# Swapping residues in a minibinder against a DinB-like protein

The target is a DinB-like domain-containing protein from Bacteroidota.

Target sequence: MPTPETTAAEWWQRGPLEGLLPVFQPSAHAILQARDELMHALTDFPDALLWQPLYGMASVGFHLQHITGVLDRLLTYAQGLSLTNEQLQYLQQEGKADGNQTCSELLFRVSYQVHKTLAAVGKMQADAPELIRTIGRKKIPTTQLGLVFHAAEHMMRHTGQVLVTARVQLELYQQATQKE

Starting binder sequence: FSKQFFKDEMKEVKKYAKELIDDVLNGKKSKISAKIIIEYLKFLLELLIITLKAKKSKSKSKSKSKK

This is the structural model for those sequences.
Amino acid sequence: MPTPETTAAEWWQRGPLEGLLPVFQPSAHAILQARDELMHALTDFPDALLWQPLYGMASVGFHLQHITGVLDRLLTYAQGLSLTNEQLQYLQQEGKADGNQTCSELLFRVSYQVHKTLAAVGKMQADAPELIRTIGRKKIPTTQLGLVFHAAEHMMRHTGQVLVTARVQLELYQQATQKE
Amino acid sequence: FSKQFFKDEMKEVKKYAKELIDDVLNGKKSKISAKIIIEYLKFLLELLIITLKAKKSKSKSKSKSKK
């Protein structure tokens, strides 16, 4: 029987993050849980596999870049701000291989963005969570709370895709090297 | 945010700061800049401030019942 390797309870079972309003706790827990799962799943993940798509699925490198970018963009909207040109350029480059980036660097940038997001939530929670916000040039209406939740929702969706994609890639890689 | 949270996150930041220092001392280019490490520390301190404000509010509300 395999022995469990994770020793910590999931974030939703660890009690509130002191300092954040209760309404933001589910989103903050989900964001931290996703980050922890990415770090665990991608421990020692080969850099050579970062940019290889699998059967039309997006690459692990894309997902990590996209997670960082989408948290940054949704946080900008939650603060009532428009996207900068730098953010738009980053969006256009998501998924394009950068042969100098490592998995460790991409994961560090995810962790950086997670902390930036949580700190910003801690500042803007003094406003009402139902404060009206807009998305994009079409100014689609939503709320401050809605944007923070969508950041968590989006991150978890891509985290799930990373966990599956990375596991399949590792198994195929190991099988190919063993048969040779 | 808990004491364990800050200990765990600080350990990660220390790891990357050590890598940066080693790269600089060995004349290598680092992929993680000192600026981004400083900003990461800033955000951790902001989370600490949020936590301290919450603890201060709890301490104030409990002061009547501690004697």

Every structure and binding outcome here is a prediction, and none comes from a measurement.

## Round 1

The binder receives Lys31Ile + Lys55Glu, both in its second helix. Lys31 only grazes target Asn100, Thr102 and Glu105, while Lys55 forms a salt bridge with target Glu18.

On evaluation, these swaps greatly hurt predicted binding relative to the reference, meaning the best design so far, which is still the starting one. Ile31 rests against target Gln101 and Glu105, but Glu55 puts a negative charge beside target Glu18. Turning attraction into repulsion is the likely cost, although neither swap is tested alone.

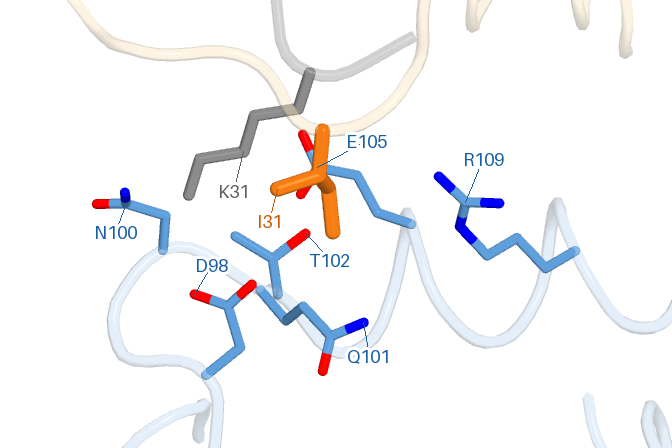
Lys31Ile near target Asn100, Gln101 and Glu105, with the old side chain gray, the new one orange and target residues blue. Throughout, dashed lines are the polar contacts of just the one model drawn; the text counts only contacts that most of the models share.

## Round 2

The swaps are Leu47Phe + Lys55Glu. In the second helix, Leu47 lies against target Leu118 and Ala119, and Lys55 pairs with target Glu18.

Carrying both, the binder is predicted to be severely impaired compared with the reference. It cannot be placed reliably on the target, so its new contacts are unknown. The repeated charge reversal is a suspect, and the bulkier phenylalanine may also fit poorly.

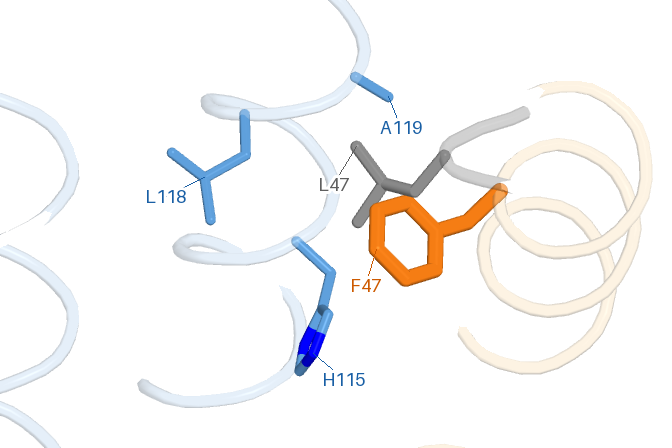
Leu47Phe, overlaid on the reference pose, beside target His115, Leu118 and Ala119.

## Round 3

This round makes Tyr40Met + Ile50Val in the second helix. Tyr40 nestles among target Phe108, Ser111, Tyr112 and His115, and Ile50 covers target Gly19 and Gly122.

Predicted affinity for the target worsens sharply, and no dependable binding arrangement emerges. Methionine lacks tyrosine's flat ring and hydroxyl, while valine has less reach than isoleucine, so either swap could loosen the fit.

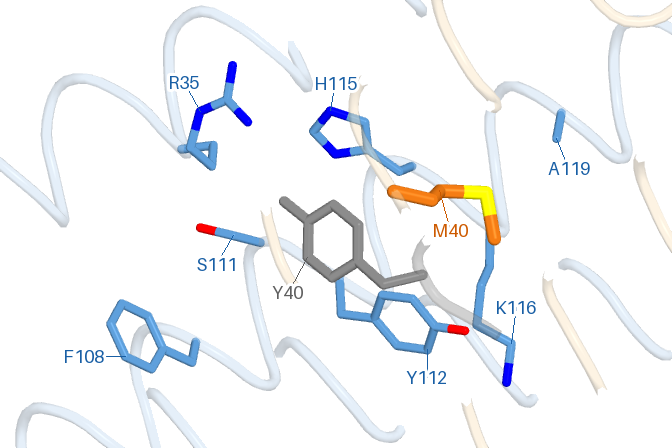
Tyr40Met among target Phe108, Ser111, Tyr112 and His115.

## Round 4

Next comes Lys31Ser + Glu46Thr + Leu47Tyr. Lys31 has only glancing contacts, Glu46 in the same helix forms a salt bridge with target Lys123, and Leu47 meets target Leu118 and Ala119.

The variant is expected to be far less able to bind. Its position on the target is too uncertain to interpret. Plausibly, it suffers from losing the charge at 46, from putting a large ring with a polar tip against a nonpolar patch, or from both.

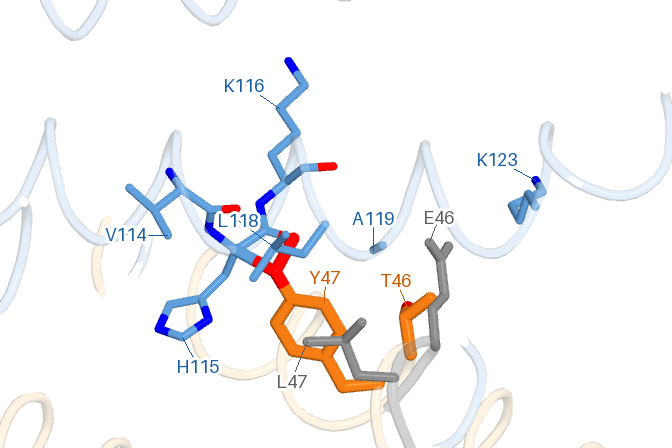
Leu47Tyr and Glu46Thr near target Leu118, Ala119 and Lys123.

## Round 5

Tyr16His + Tyr40Arg + Ile50Val involves both helices. Tyr16, in the first, touches target Phe108 and hydrogen-bonds to the backbone of target Ser104. Tyr40 sits among the target's aromatic rings, and Ile50 lies over target Gly19 and Gly122.

Should these swaps be adopted, the target is predicted to be held more weakly. His16 keeps the contact with target Phe108 but loses the hydrogen bond, and binder Glu39 loses its bond to target Tyr112. Arg40 and Val50 retain the old packing partners, yet Arg40 brings positive charge close to target Arg35. Repulsion and lost hydrogen bonds probably both contribute.

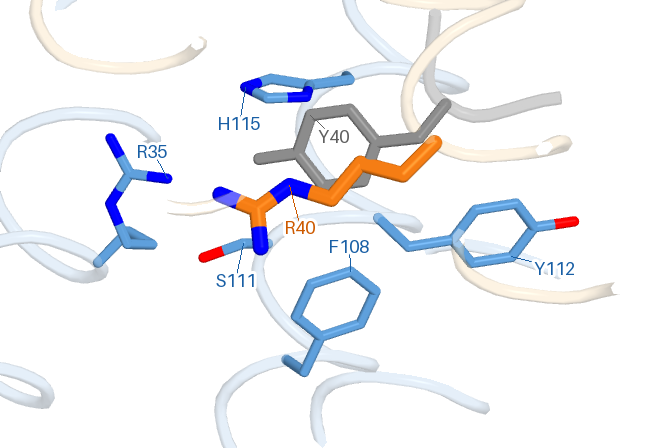
Tyr40Arg with target Arg35, Phe108, Tyr112 and His115.

## Round 6

The swaps are Glu12Leu + Leu44Met. Glu12, in the first helix, scarcely reaches target Met39, and Leu44, in the second, leans on target His115.

Carrying this pair, the binder is predicted to attach more firmly, and it becomes the reference. Leu12 now packs against target Met39, Met44 stays against target His115, and binder Tyr40 gains a hydrogen bond to target Ser111. Leucine likely suits a nonpolar neighbour better than glutamate does, and flexible methionine may settle more easily against the histidine ring. This round cannot divide the credit.

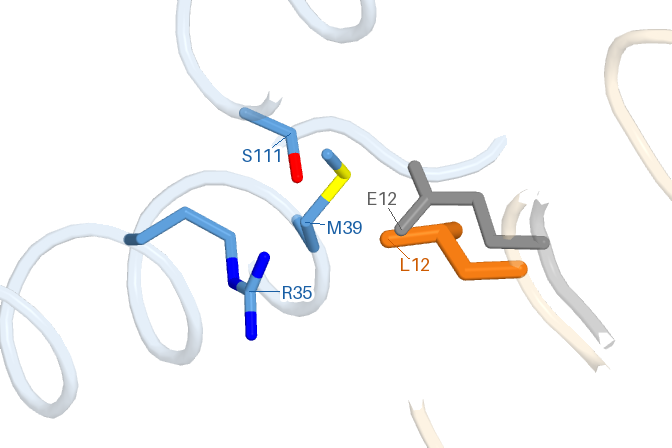
Glu12Leu beside target Arg35, Met39 and Ser111.

## Round 7

Ile36Arg + Leu41Phe is added to the new reference. In the second helix, Ile36 contacts target Phe108 and Tyr112, whereas Leu41 has no consistent partner on the target.

Evaluated together, the swaps neither clearly help nor hurt predicted binding, and they are not kept. Arg36 still touches both rings, perhaps through the nonpolar stem of its side chain, though its charge lies near target Arg109. Phe41 makes no lasting target contact, and binder Phe1 loses touch with target Leu118.

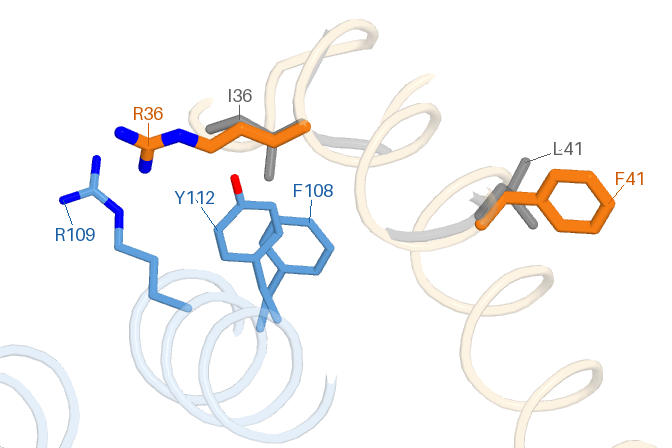
Ile36Arg and Leu41Phe with target Phe108, Arg109 and Tyr112.

## Round 8

This round makes Phe1Met + Lys31His + Ile36Arg. Phe1, in the binder's opening loop, touches target Leu17, Leu20 and Leu118 and shares a backbone hydrogen bond with target Glu18. In this reference, Lys31 forms a salt bridge with target Asp98, contacts target Asn100, Gln101 and Glu105, and bonds through its backbone to target Arg109. Ile36 meets target Phe108 and Tyr112.

With these swaps, the binder is impaired in modelled binding relative to the reference. Met1 loses target Leu118, His31 gives up the salt bridge while bonding to the backbone of target Asn100, and Arg36 approaches target Arg109. Hydrogen bonds from binder Tyr40 to target Ser111 and from binder Thr51 to the backbone of target Glu18 also vanish. Several small losses may be adding up.

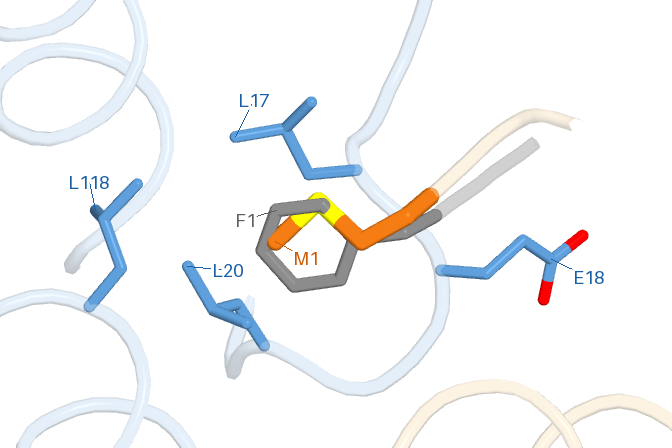
Phe1Met beside target Leu17, Glu18, Leu20 and Leu118.

## Round 9

Phe1Met + Met44Leu changes the opening loop and restores the original residue at 44. Phe1 lies on the target's leucine cluster, and Met44 on target His115.

Computed affinity drops steeply. Met1 keeps only target Leu17, Leu44 hardly reaches target His115, and binder Thr51 loses its hydrogen bond. This suggests that methionine is useful at 44, though the accompanying swap prevents a firm conclusion.

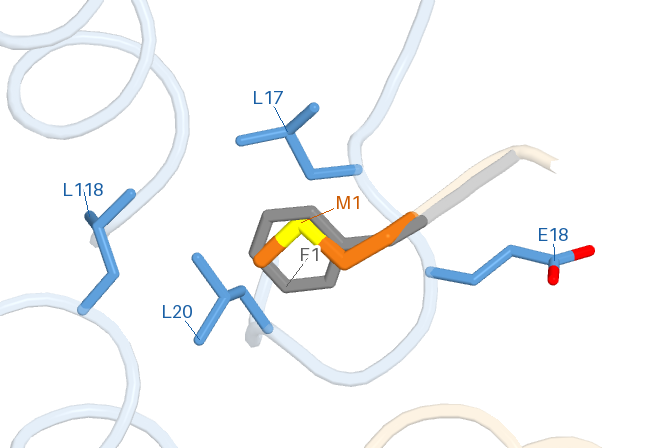
Phe1Met with target Glu18 and the leucines at 17, 20 and 118.

## Round 10

The swaps are Phe1Met + Ile36Gln. Phe1 covers the same target leucines, and Ile36 spans target Phe108 and Tyr112.

This variant is expected to leave the binder less able to bind. Met1 loses target Leu118, and Gln36 loses target Tyr112. The hydrogen bonds lost in round 8 from binder Tyr40 and Thr51 disappear again, as does the salt bridge from binder Lys55 to target Glu18. Polar glutamine may cover the aromatic surface less well than isoleucine.

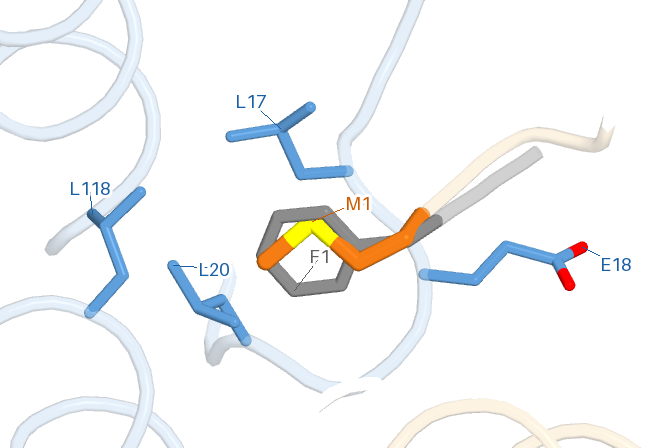
Phe1Met near target Leu17, Glu18, Leu20 and Leu118.

## Round 11

Next comes Phe1Met + Lys31His + Ser33Thr. Phe1 sits on the target leucines, Lys31 pairs with target Asp98, and Ser33, in the second helix, makes no regular target contact.

Should these swaps be adopted, the target is predicted to be held more tightly, so this becomes the reference. The binder shifts position, leaving Met1 just brushing target Glu18 and His31 without a stable partner. Thr33 both touches and hydrogen-bonds to target Glu105. Binder Ser2, Phe5 and Leu12 gain contacts with target Glu18, Leu17 and Arg35, respectively. Meanwhile, binder Phe5 leaves target His115, and binder Ile32 leaves target Glu105 and Phe108.

Threonine keeps serine's hydroxyl and adds a methyl group, which may favor the new seating. Round 8 shares the other two swaps and so points toward Thr33, but it also carries Ile36Arg, making the comparison imperfect.

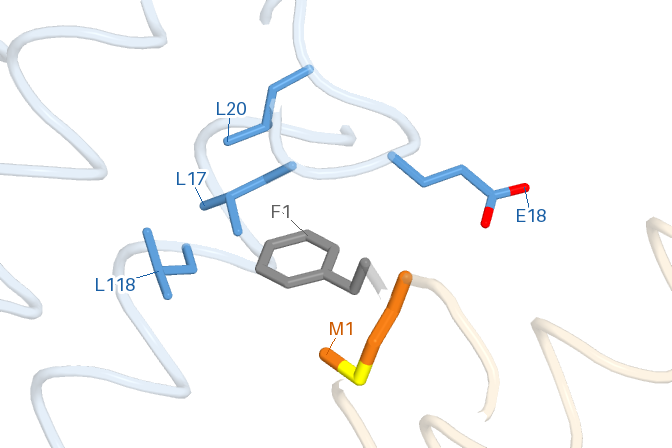
Phe1Met shown with target Leu17, Glu18, Leu20 and Leu118.

## Round 12

Ile36Arg + Ile37Leu alters neighbours in the second helix. Ile36 now contacts target Phe108, Arg109 and Tyr112, and Ile37 presses on target Phe108.

Carrying this pair, the binder is predicted to attach far less firmly. Arg36 loses target Tyr112 and sits near the like-charged target Arg109, while Leu37 only skims target Phe108. The binder moves, and its Ser2, Phe5 and Leu12 lose their recently gained contacts. Since Arg36 is tolerated in round 7, any cost it has probably depends on the pose and the accompanying swaps.

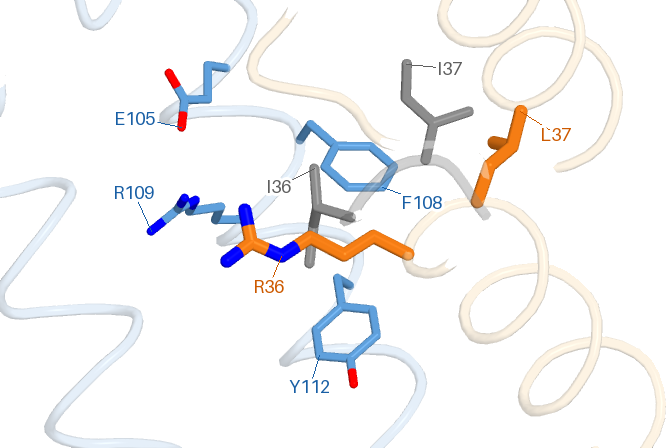
Ile36Arg and Ile37Leu beside target Glu105, Phe108, Arg109 and Tyr112.

## Round 13

The swaps are Ile36Arg + Ile37Leu + Phe43Leu. Both isoleucines touch target Phe108, and Phe43, farther along their helix, lies against target Tyr112, His115 and Lys116.

On evaluation, the combination badly hurts predicted binding. Leu43 keeps the partners of Phe43, but Arg36 and Leu37 behave as in round 12, and the binder again shifts and sheds the same contacts. The shared changes at 36 and 37 are the likeliest explanation.

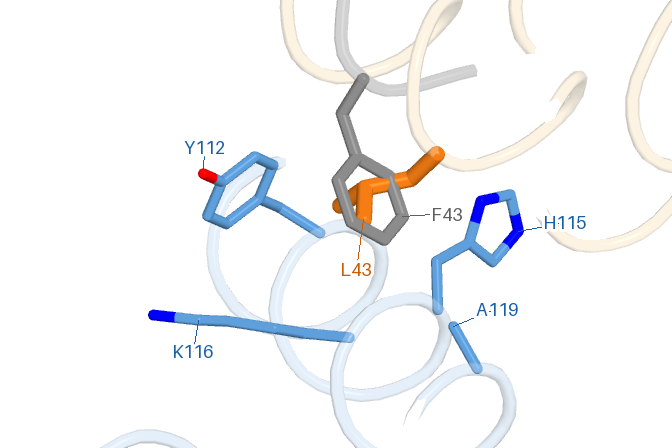
Phe43Leu against target Tyr112, His115 and Lys116.

## Round 14

Ile36Arg + Phe43Leu leaves binder Ile37 in place. Ile36 lies across target Phe108, Arg109 and Tyr112, and Phe43 across target Tyr112, His115 and Lys116.

Relative to the reference, this binder is greatly impaired in computed binding. Leu43 again keeps its neighbours. Arg36 finds a salt bridge with target Glu105, but it remains near target Arg109, loses target Tyr112, and accompanies another shift in pose. Ile36Arg is the one swap common to rounds 12 to 14, which suggests, without isolating it, that arginine suits this reference poorly.

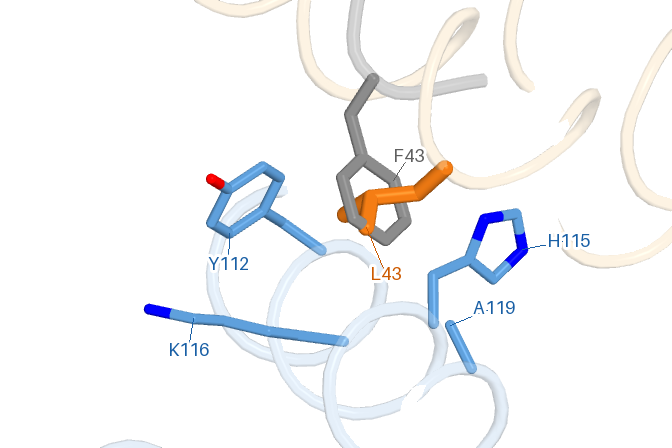
Phe43Leu with target Tyr112, His115, Lys116 and Ala119.

## Round 15

This round makes Leu12Glu + Tyr16Asp + Leu47His. Leu12 contacts target Arg35 and Met39, Tyr16 fits among target Met39, Ser104, Leu107 and Phe108, and Leu47 now only grazes target Ala119.

Predicted affinity worsens greatly, and the binder has no trustworthy placement. A likely reason is that charged carboxylates replace side chains covering a largely nonpolar patch, where shedding their surrounding water would be costly.

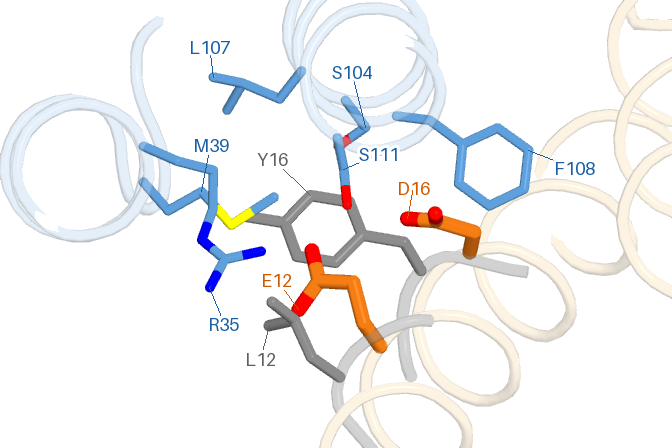
Tyr16Asp and Leu12Glu, overlaid on the reference pose, near target Arg35, Met39, Leu107 and Phe108.

## Round 16

The swaps are Glu9His + Val13Met + Tyr40His. In the first helix, Glu9 forms a salt bridge with target Arg35 and a hydrogen bond with target His115, while Val13 lightly touches target Phe108 and His115. Tyr40 sits among the target's rings, with hydrogen bonds to target Ser111, His115 and nearby backbone.

The variant is expected to be much less able to bind, and its contacts cannot be read with confidence. Histidine supplies neither glutamate's negative charge nor tyrosine's reach, so the network around target His115 may come apart. The longer Met13 could also crowd it.

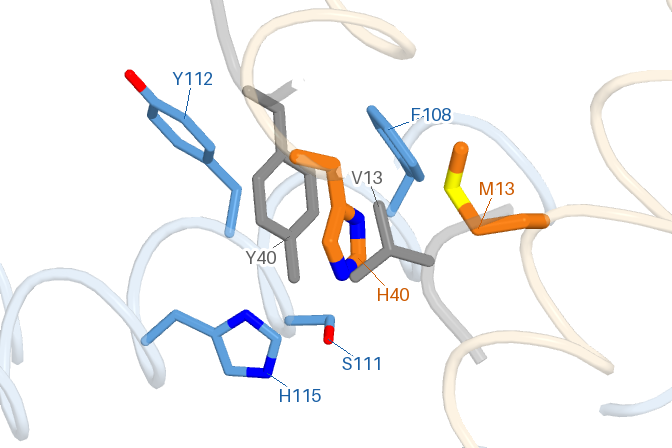
Tyr40His and Val13Met near target Phe108, Ser111, Tyr112 and His115.

## What the predictions favor

The best design comes from round 11 and carries Phe1Met + Glu12Leu + Lys31His + Ser33Thr + Leu44Met. Its predicted binding is far better than that of the start, and its interface is modelled with confidence.

Final binder sequence: MSKQFFKDEMKLVKKYAKELIDDVLNGKKSHITAKIIIEYLKFMLELLIITLKAKKSKSKSKSKSKK

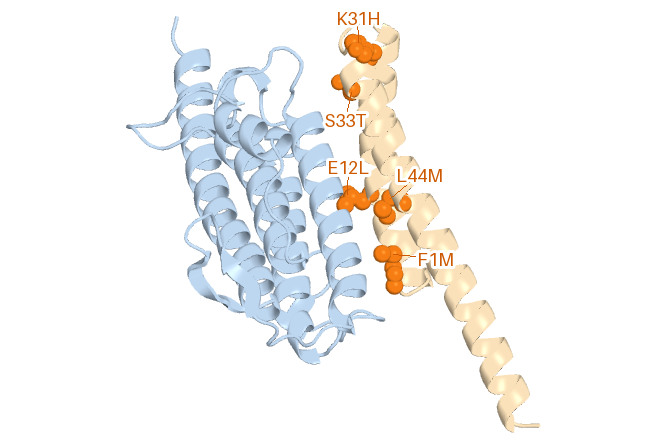
The final complex, with the target pale blue, the binder pale orange and side chains that differ from the start as orange spheres.

The predictions favor nonpolar and aromatic cover for the target helix bearing Phe108, Tyr112 and His115. The binder supplies this with tyrosines at 16 and 40, isoleucines at 36 and 37, Phe43 and Met44, supported by Ala17 and Leu20. Binder Leu12 extends the cover to target Met39, and binder Phe5 to target Trp11, Leu17 and Leu32.

They also favor matched polar groups: an acid at binder position 9 for target Arg35 and His115, the hydrogen bonds of binder Tyr40, and binder Thr33 and Lys29 facing target Glu105. Binder positions 1 and 31 contribute little direct contact in the final pose.

Because every round combines swaps, the cautions are inferences. The predictions argue against acids at binder positions 12, 16 and 55, against replacing Tyr40, and against rings at 47. In the final pose they also disfavor arginine at 36, where a nonpolar side chain can cover the target's rings without placing a positive charge beside target Arg109.